The starting design is a 71-residue minibinder that lies along the edge of a β-sheet in its target, a UspA domain-containing protein from Acidobacteriota. All structures here are computer-generated, and the effects on binding are predicted from them rather than measured.

Target sequence: MEPAKYGGSKVMKILIAIDGSENGTLALREVANGSWSEKDEVKVIHVVGTPLPVTDMLGVNAEIARDAHTEAFKKGSEILASAVELLAKEAAGLTVSSEVVTAQPFHSAAEEIVNYAGRYGADLVVMGSRGMSMWKSLIVGSVSFAVIQHAPCSVMIVRPKQLVMDTEG

Starting design: MEFDVEAVRRDGRGRRRYRYRPQIRRSPASPRAAVLLIQLDPDTPRPRPDGDGPLSNLEVSLILYLFSNFP

Here is the predicted structure of the unmutated complex.
């Protein structure tokens, strides 16, 4: 019975995974507009790549990778700061925290999100759809697919309205 | 739109049933957005995050196909 569990007396832990895209903002607003109690917790994460790829032994690629990671981490921190501000403004009373998550070598973003959901004890994972159908294919996004399949809890995916060529209006 | 998906997976002590209720709807917060909520039935055990998830590739593909074609 859907109304009893998500909006029931249980304290909910909601994990929101964002990638800095407008889809992430849609996911944040969906959570902000939800019916949550003051005891519910929200954690917002952004996954960035590891700074030291295994294939780089000469140091030059390692320096480039570290610099890219530093910039990605900085940008991720700014993305999360904006996300926390949005939630504070639009859903006052929610307990919100955030974390930039550096992926382990050879781990995908989806693996990190699923693992984080497990460690956090998430009851719900929320994310934006990363890929819209580009070729009329079923592939909405490999991250979204994997999270849906492997998450230890409920999953919510938010996407924008599909692009339609409006030639009559 | 909503429907039920029931997955049966082996779990040490025999078969376990995982019931999901995918729901696809328009976002009331963002009218230009659609929402897919794959709700895991709270009365069933939670899947472990390791290994295989309870939903098959075909089930996930079908859910995402419906979501992608939702106007």
């Amino acid at each position: 019975m859907e109304p009893a569990k998500y909006g029931g007396s249980k304290v909910m832990k909601i994990l929101i995974a964002i990638d800095g895209s407008e889809n992430g903002t849609l996911a944040l607003r969906e959570v902000a507009n939800g019916s949550w109690s003051e005891k519910d917790e929200v954690k917002v994460i952004h996954v960035v790549g590891t700074p030291l790829p295994v294939t780089d032994m000469l140091g030059v690629n390692a320096e480039i990778a570290r610099d890219a990671h530093t910039e990605a981490f900085k940008k991720g921190s700014e993305i999360l700061a904006s996300a926390v501000e949005l939630l504070a403004k639009e859903a006052a009373g929610l307990t919100v925290s955030s974390e930039v998550v550096t992926a382990q070598p050879f781990h995908s973003a989806a693996e990190e999100i699923v693992n984080y959901a497990g460690r956090y004890g998430a009851d719900l994972v929320v994310m934006g759809s990363r890929g819209m159908s580009m070729w009329k294919s079923l592939i909405v996004g490999s991250v979204s697919f994997a999270v849906i399949q492997h998450a230890p809890c409920s999953v919510m995916i938010v996407r924008p309205k599909q692009l339609v060529m409006d030639t009559e209006g | 739109m909503e429907f039920d998906v029931e997955a049966v997976r082996r779990d040490g002590r025999g078969r376990r049933r995982y019931r999901y209720r995918p729901q696809i709807r328009r976002s009331p917060a963002s009218p230009r957005a659609a929402v897919l909520l794959i709700q895991l039935d709270p009365d069933t055990p939670r899947p472990r995050p390791d290994g295989d998830g309870p939903l098959s590739n075909l089930e996930v593909s079908l859910i995402l196909y419906l979501f992608s074609n939702f106007p």

The binder's third strand pairs with the target's strand from S154 to R159 through backbone hydrogen bonds. The binder's helix lays V60 and L64 against a largely hydrophobic patch around target F145 and I148, while binder R25 and R46 form salt bridges with target E30 and D123, respectively. Each variant is compared with the parent sequence, meaning the best design up to that point.

Mutating G to S at position 51 and V to A at position 60 is predicted to disfavor binding. In the binder's helix, V60 rests against target F145, I148 and Q149, and the shorter alanine no longer reaches I148. That gap is a plausible cost, although loop residue 51 also gives up a faint contact with target H150.

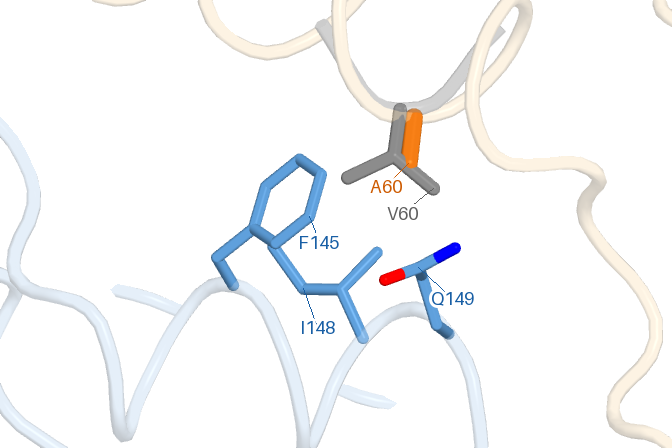
V to A at position 60 beside target F145, I148 and Q149, with the old side chain gray, the new one orange and the target blue. The close-ups each come from a single predicted structure, whose polar contacts are dashed; the description keeps to bonds found in a majority of the models.

Changing N to H at position 69 and F to L at position 70 is expected to weaken the complex. Binder L70 keeps the backbone hydrogen bond to target R159, and H69, at the helix end, only grazes target Q162. These contacts do not explain the loss.

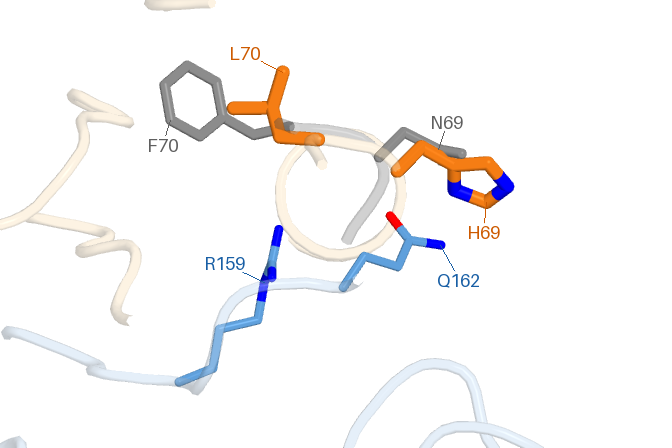
F to L at position 70 and N to H at position 69, with target R159 and Q162.

After V to L at position 35 and D to Y at position 52, predicted affinity is maintained. On the pairing strand, binder L35 still meets target E30 but loses valine's contacts with M156 and V158. Loop residue 52 stays marginal to target H150. Elsewhere, binder R25 loses its salt bridge to target E30 as binder A29 moves against that glutamate. The parent sequence stays.

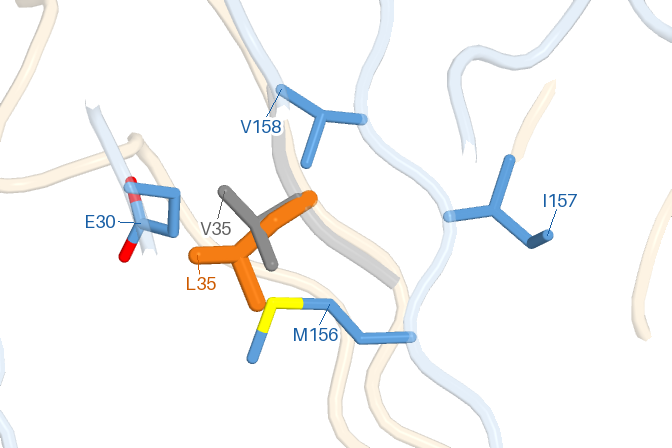
V to L at position 35, with target E30, M156, I157 and V158.

With P to R at position 28 and Y to R at position 65, the binder is predicted to bind more strongly. Loop residue 28 only skims target E30 and N33 before and after, and helix residue 65 loses its contact with target L138. Binder A29 newly meets target R29, so the loop may sit better without proline, but neither mutation can be credited alone. Both enter the parent sequence.

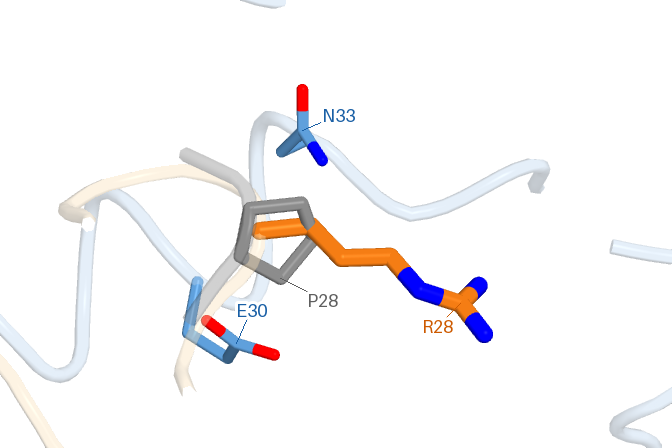
P to R at position 28, with target E30 and N33.

The variant with S to R at position 27 and P to Y at position 42 loses heavily on predicted affinity. Binder R27 replaces serine's hydrogen bond to target E30 with a salt bridge, but binder R25 loses its own bridge there, and binder A29 leaves target R29. The arginines may be competing for one carboxylate. Binder Y42, in a loop, merely brushes target G7, though it could share the blame.

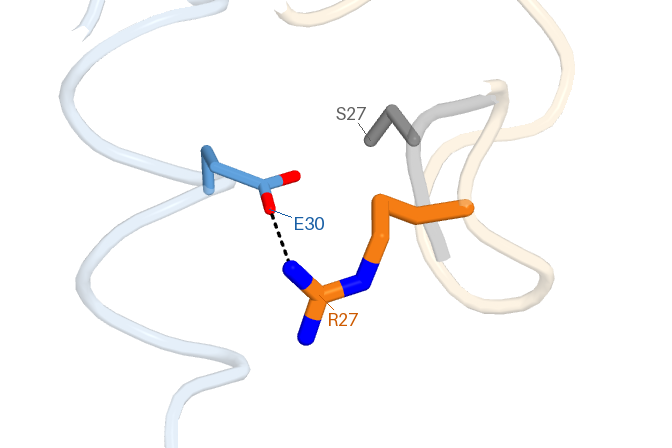
S to R at position 27, with target E30.

Computed affinity is essentially unchanged by I to M at position 38 and N to D at position 69. Methionine, flexible and hydrophobic, preserves the binder strand's contact with target I148 and its backbone pairing with V155, which it now also lies against. Binder L36 and P49 lose some packing, and residue 69 remains off the interface. Neither mutation is kept.

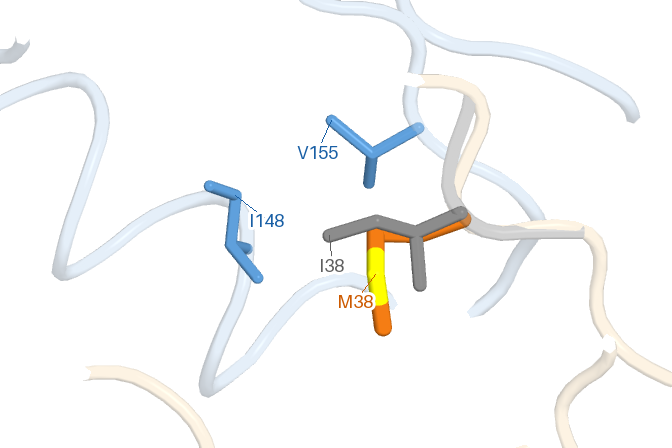
I to M at position 38, with target I148 and V155.

Introducing A to E at position 34 and Q to F at position 39 disfavors binding in the model. Binder E34 keeps its strand pairing and gains salt bridges to target R159 and K161, while residue 39 stays at the fringe of target S154. However, binder L64 and F67 lose contact with target I148 and I157, respectively. Surface salt bridges may be poor compensation for hydrophobic packing.

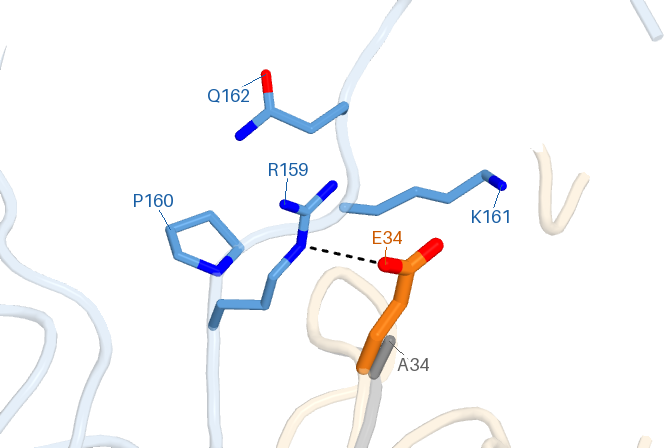
A to E at position 34, with target R159, P160, K161 and Q162.

Mutating S to D at position 30 and E to A at position 59 is expected to strengthen the complex. In the binder's loop, D30 settles against target L26, which serine hardly reached, and R28 gains a backbone hydrogen bond to target E30. A better seated loop is a reasonable inference, though a contribution from helix residue 59, which makes no lasting target contact, cannot be excluded. This becomes the parent sequence.

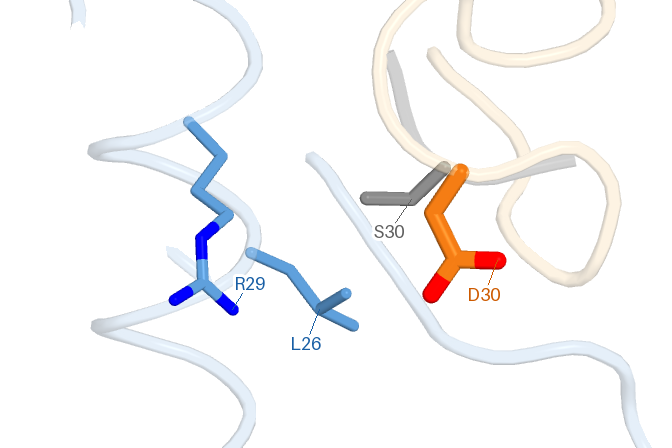
S to D at position 30, with target L26 and R29.

Predicted affinity decreases following I to L at position 38 and S to D at position 61. Binder L38 still pairs with the backbone of target V155 but loses I148, which both isoleucine and methionine reach. Shape therefore seems to matter as well as hydrophobicity. Binder D61 may also contribute, since it puts a charge at the rim of target F145.

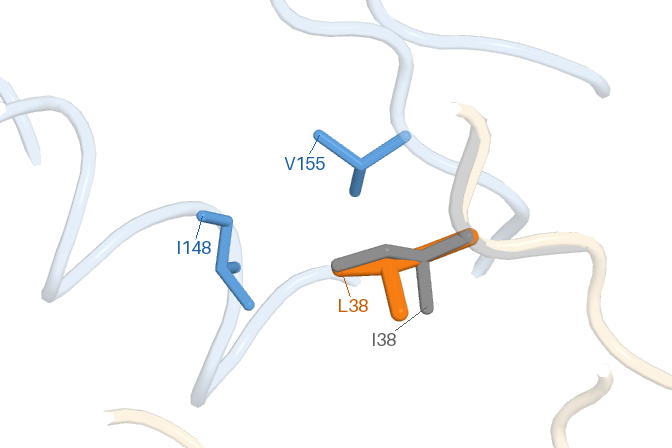
I to L at position 38, with target I148 and V155.

With Q to W at position 39 and L to V at position 55, the binder is expected to bind more weakly. Despite its bulk, binder W39 only grazes target Y6 and S154. In the binder's long loop, residues 55 and 51 lose their backbone hydrogen bonds to target Q149 and H150, which may loosen that segment.

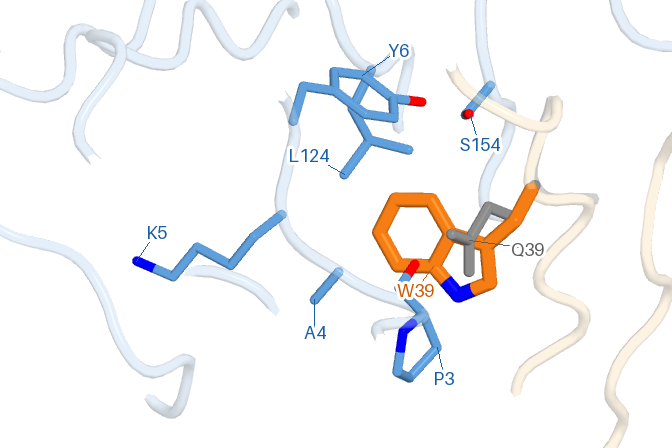
Q to W at position 39, with target P3, A4, K5, Y6, L124 and S154.

The variant with R to A at position 32 and N to R at position 57 ties with the parent sequence on predicted affinity and is set aside. Loop residue 32 trades a backbone hydrogen bond with target K161 for simple packing. Helix residue 57 stays on target F145 but loses its hydrogen bond to Q149. Neither bond appears essential.

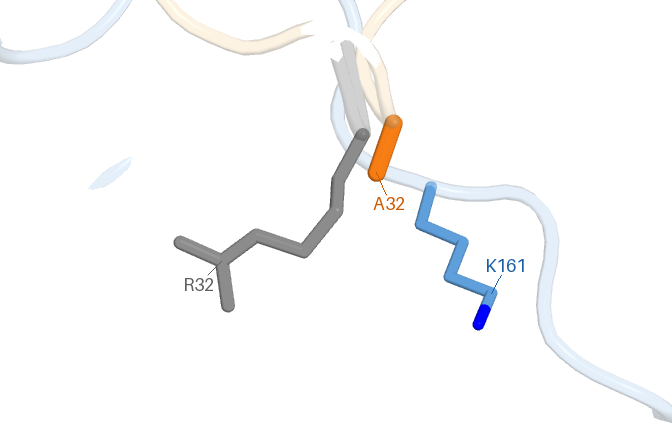
R to A at position 32, with target K161.

Computed affinity is sharply reduced by V to M at position 35 and I to N at position 38. The model cannot place this binder reliably, so its new contacts are unknown. Both mutations lie on the pairing strand. Asparagine is the likelier culprit, since it puts a polar amide where isoleucine meets target I148, but methionine is not tested alone.

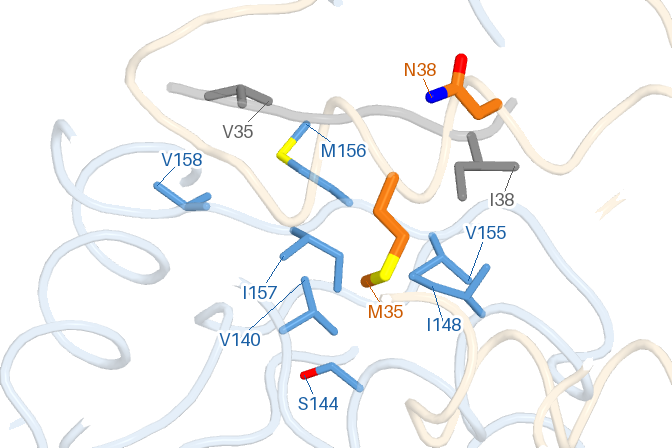
V to M at position 35 and I to N at position 38, laid onto the earlier pose, with target V140, S144, I148 and V155 to V158.

Combining N to R at position 57 with L to H at position 66 has a neutral predicted influence on binding. Binder R57 again holds target F145 without the bond to Q149, and helix residue 66 has no persistent target contact in either form. The parent sequence is retained.

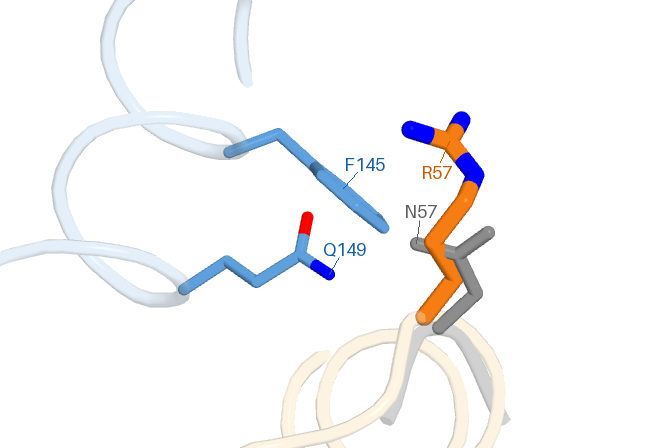
N to R at position 57, with target F145 and Q149.

Changing R to P at position 26 and G to P at position 53 is expected to leave the complex about as stable. Binder residue 26, in the second strand, stays clear of the target. The ring of binder P53 rests on target Q149 and H150, but neighboring G51 loses its hydrogen bond to H150, perhaps cancelling the gain. Neither proline is kept.

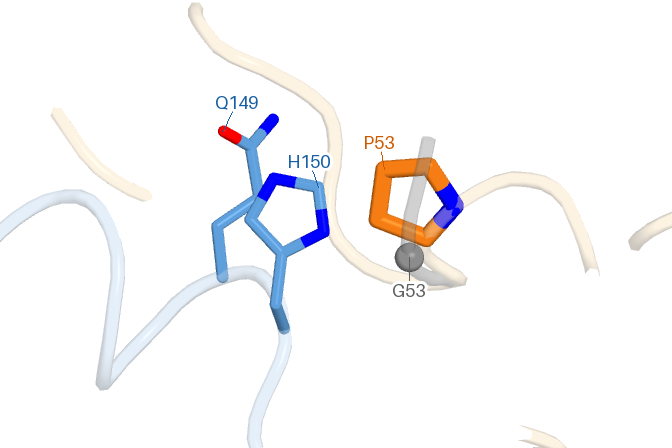
G to P at position 53, with target Q149 and H150.

Modelled affinity is maintained after A to E at position 29 and L to V at position 37. Valine suits a strand, and binder V37 keeps target M156 while adding M1. In the binder's loop, E29 retains target N33 but loses R29, and R28 loses its bond to target E30. The parent sequence stands.

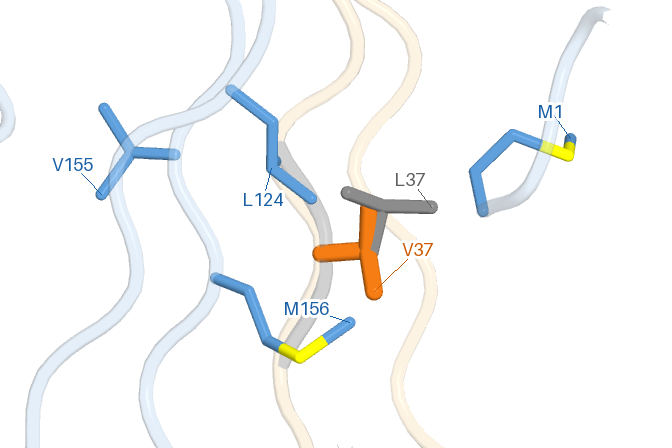
L to V at position 37, with target M1, L124, V155 and M156.

Following R to M at position 46 and V to R at position 60, the binder is predicted to bind far more weakly. Binder M46 forfeits arginine's salt bridge to target D123 and its hydrogen bonds to the A122 and P152 backbone. Binder R60 loses target F145 and brings a charge to a hydrophobic patch. Either mutation could be costly.

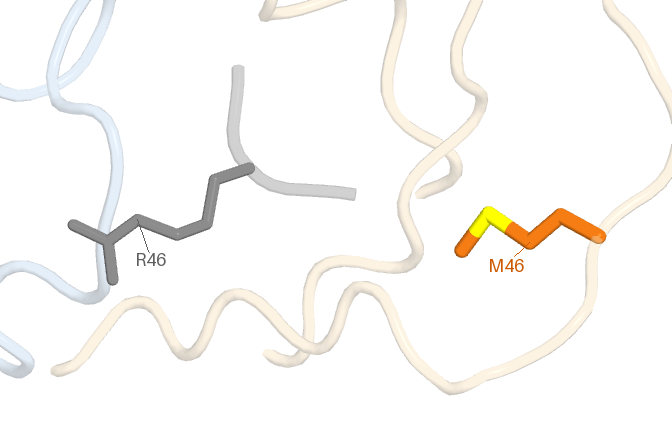
R to M at position 46, with the old binder laid onto the new pose and no target residue near enough to draw.

The variant with R to E at position 32 and V to A at position 35 comes out level on predicted affinity and is not adopted. Binder E32 swaps its backbone bond with target K161 for a salt bridge, while A35 retains only light contact with the target. As with leucine, reduced packing at position 35 seems tolerable.

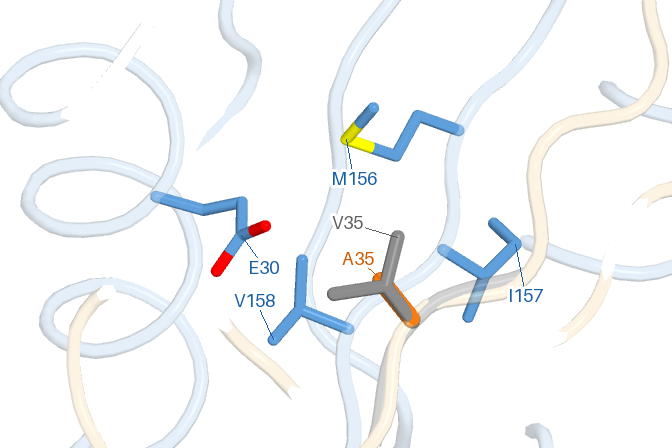
V to A at position 35, with target E30, M156, I157 and V158.

Expected affinity is reduced by R to P at position 28 and L to T at position 36. Restoring proline removes the binder loop's backbone hydrogen bond to target E30, consistent with the earlier gain when proline was replaced. Binder T36 still pairs with and touches target I157, but its smaller, more polar side chain may contribute to the loss.

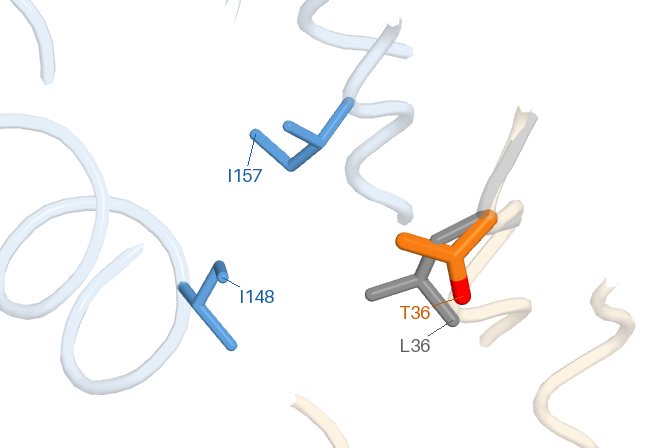
L to T at position 36, with target I148 and I157.

Mutating R to Q at position 46 and P to A at position 49 is predicted to have a neutral influence, and the parent sequence stays. Binder Q46 gives up the salt bridge and hydrogen bonds, and A49 shifts from target V114 to P152. Arginine thus looks dispensable, which points to R60 as the likelier cause of the earlier large loss.

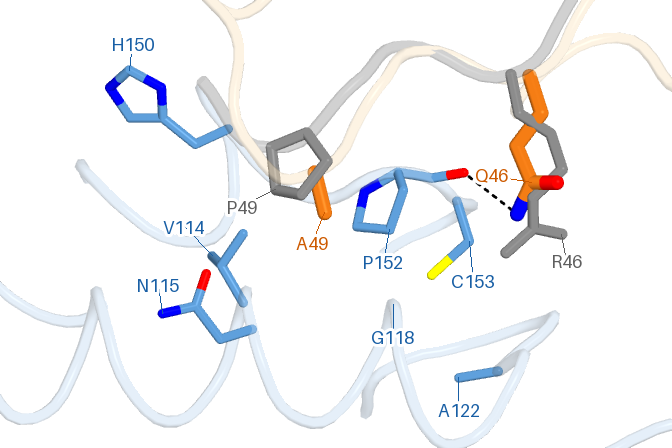
R to Q at position 46 and P to A at position 49, with target V114, N115, G118, A122, H150, P152 and C153.

The best design overall carries P to R at position 28, S to D at position 30, E to A at position 59 and Y to R at position 65. It is predicted to bind better than the start, with a confidently modelled interface.

Final design: MEFDVEAVRRDGRGRRRYRYRPQIRRSRADPRAAVLLIQLDPDTPRPRPDGDGPLSNLAVSLILRLFSNFP

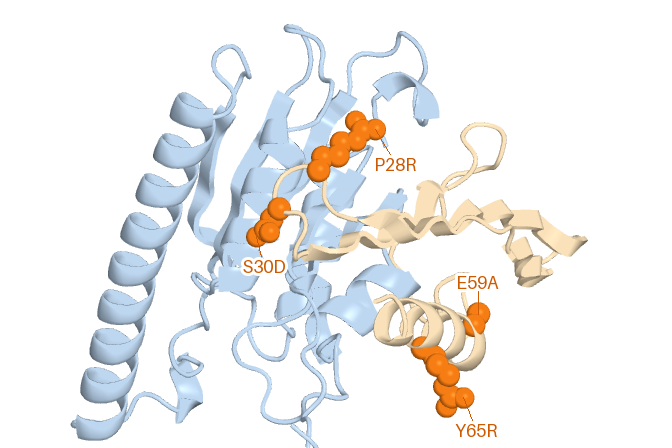
The final complex, with the target pale blue, the binder pale orange and side chains that differ from the start as orange spheres.

For this target, the predictions favor a binder strand, residues 34 to 40, paired with target S154 to R159, and a helix covering target F145 and I148. On the binder, they favor isoleucine or methionine at 38, valine at 60 and leucine at 36, supported by L64 and F67. In the loop beside target L26 and E30, they favor serine at 27, arginine over proline at 28 and aspartate at 30. Binder positions 32, 35, 46 and 57 accept some substitutions.

With the caution that every mutation comes with a partner, the predictions argue against asparagine or leucine at binder position 38, alanine or arginine at 60, aromatic residues at 39 and arginine at 27. Above all, they favor preserving the hydrophobic fit around target I148 over adding salt bridges at the rim.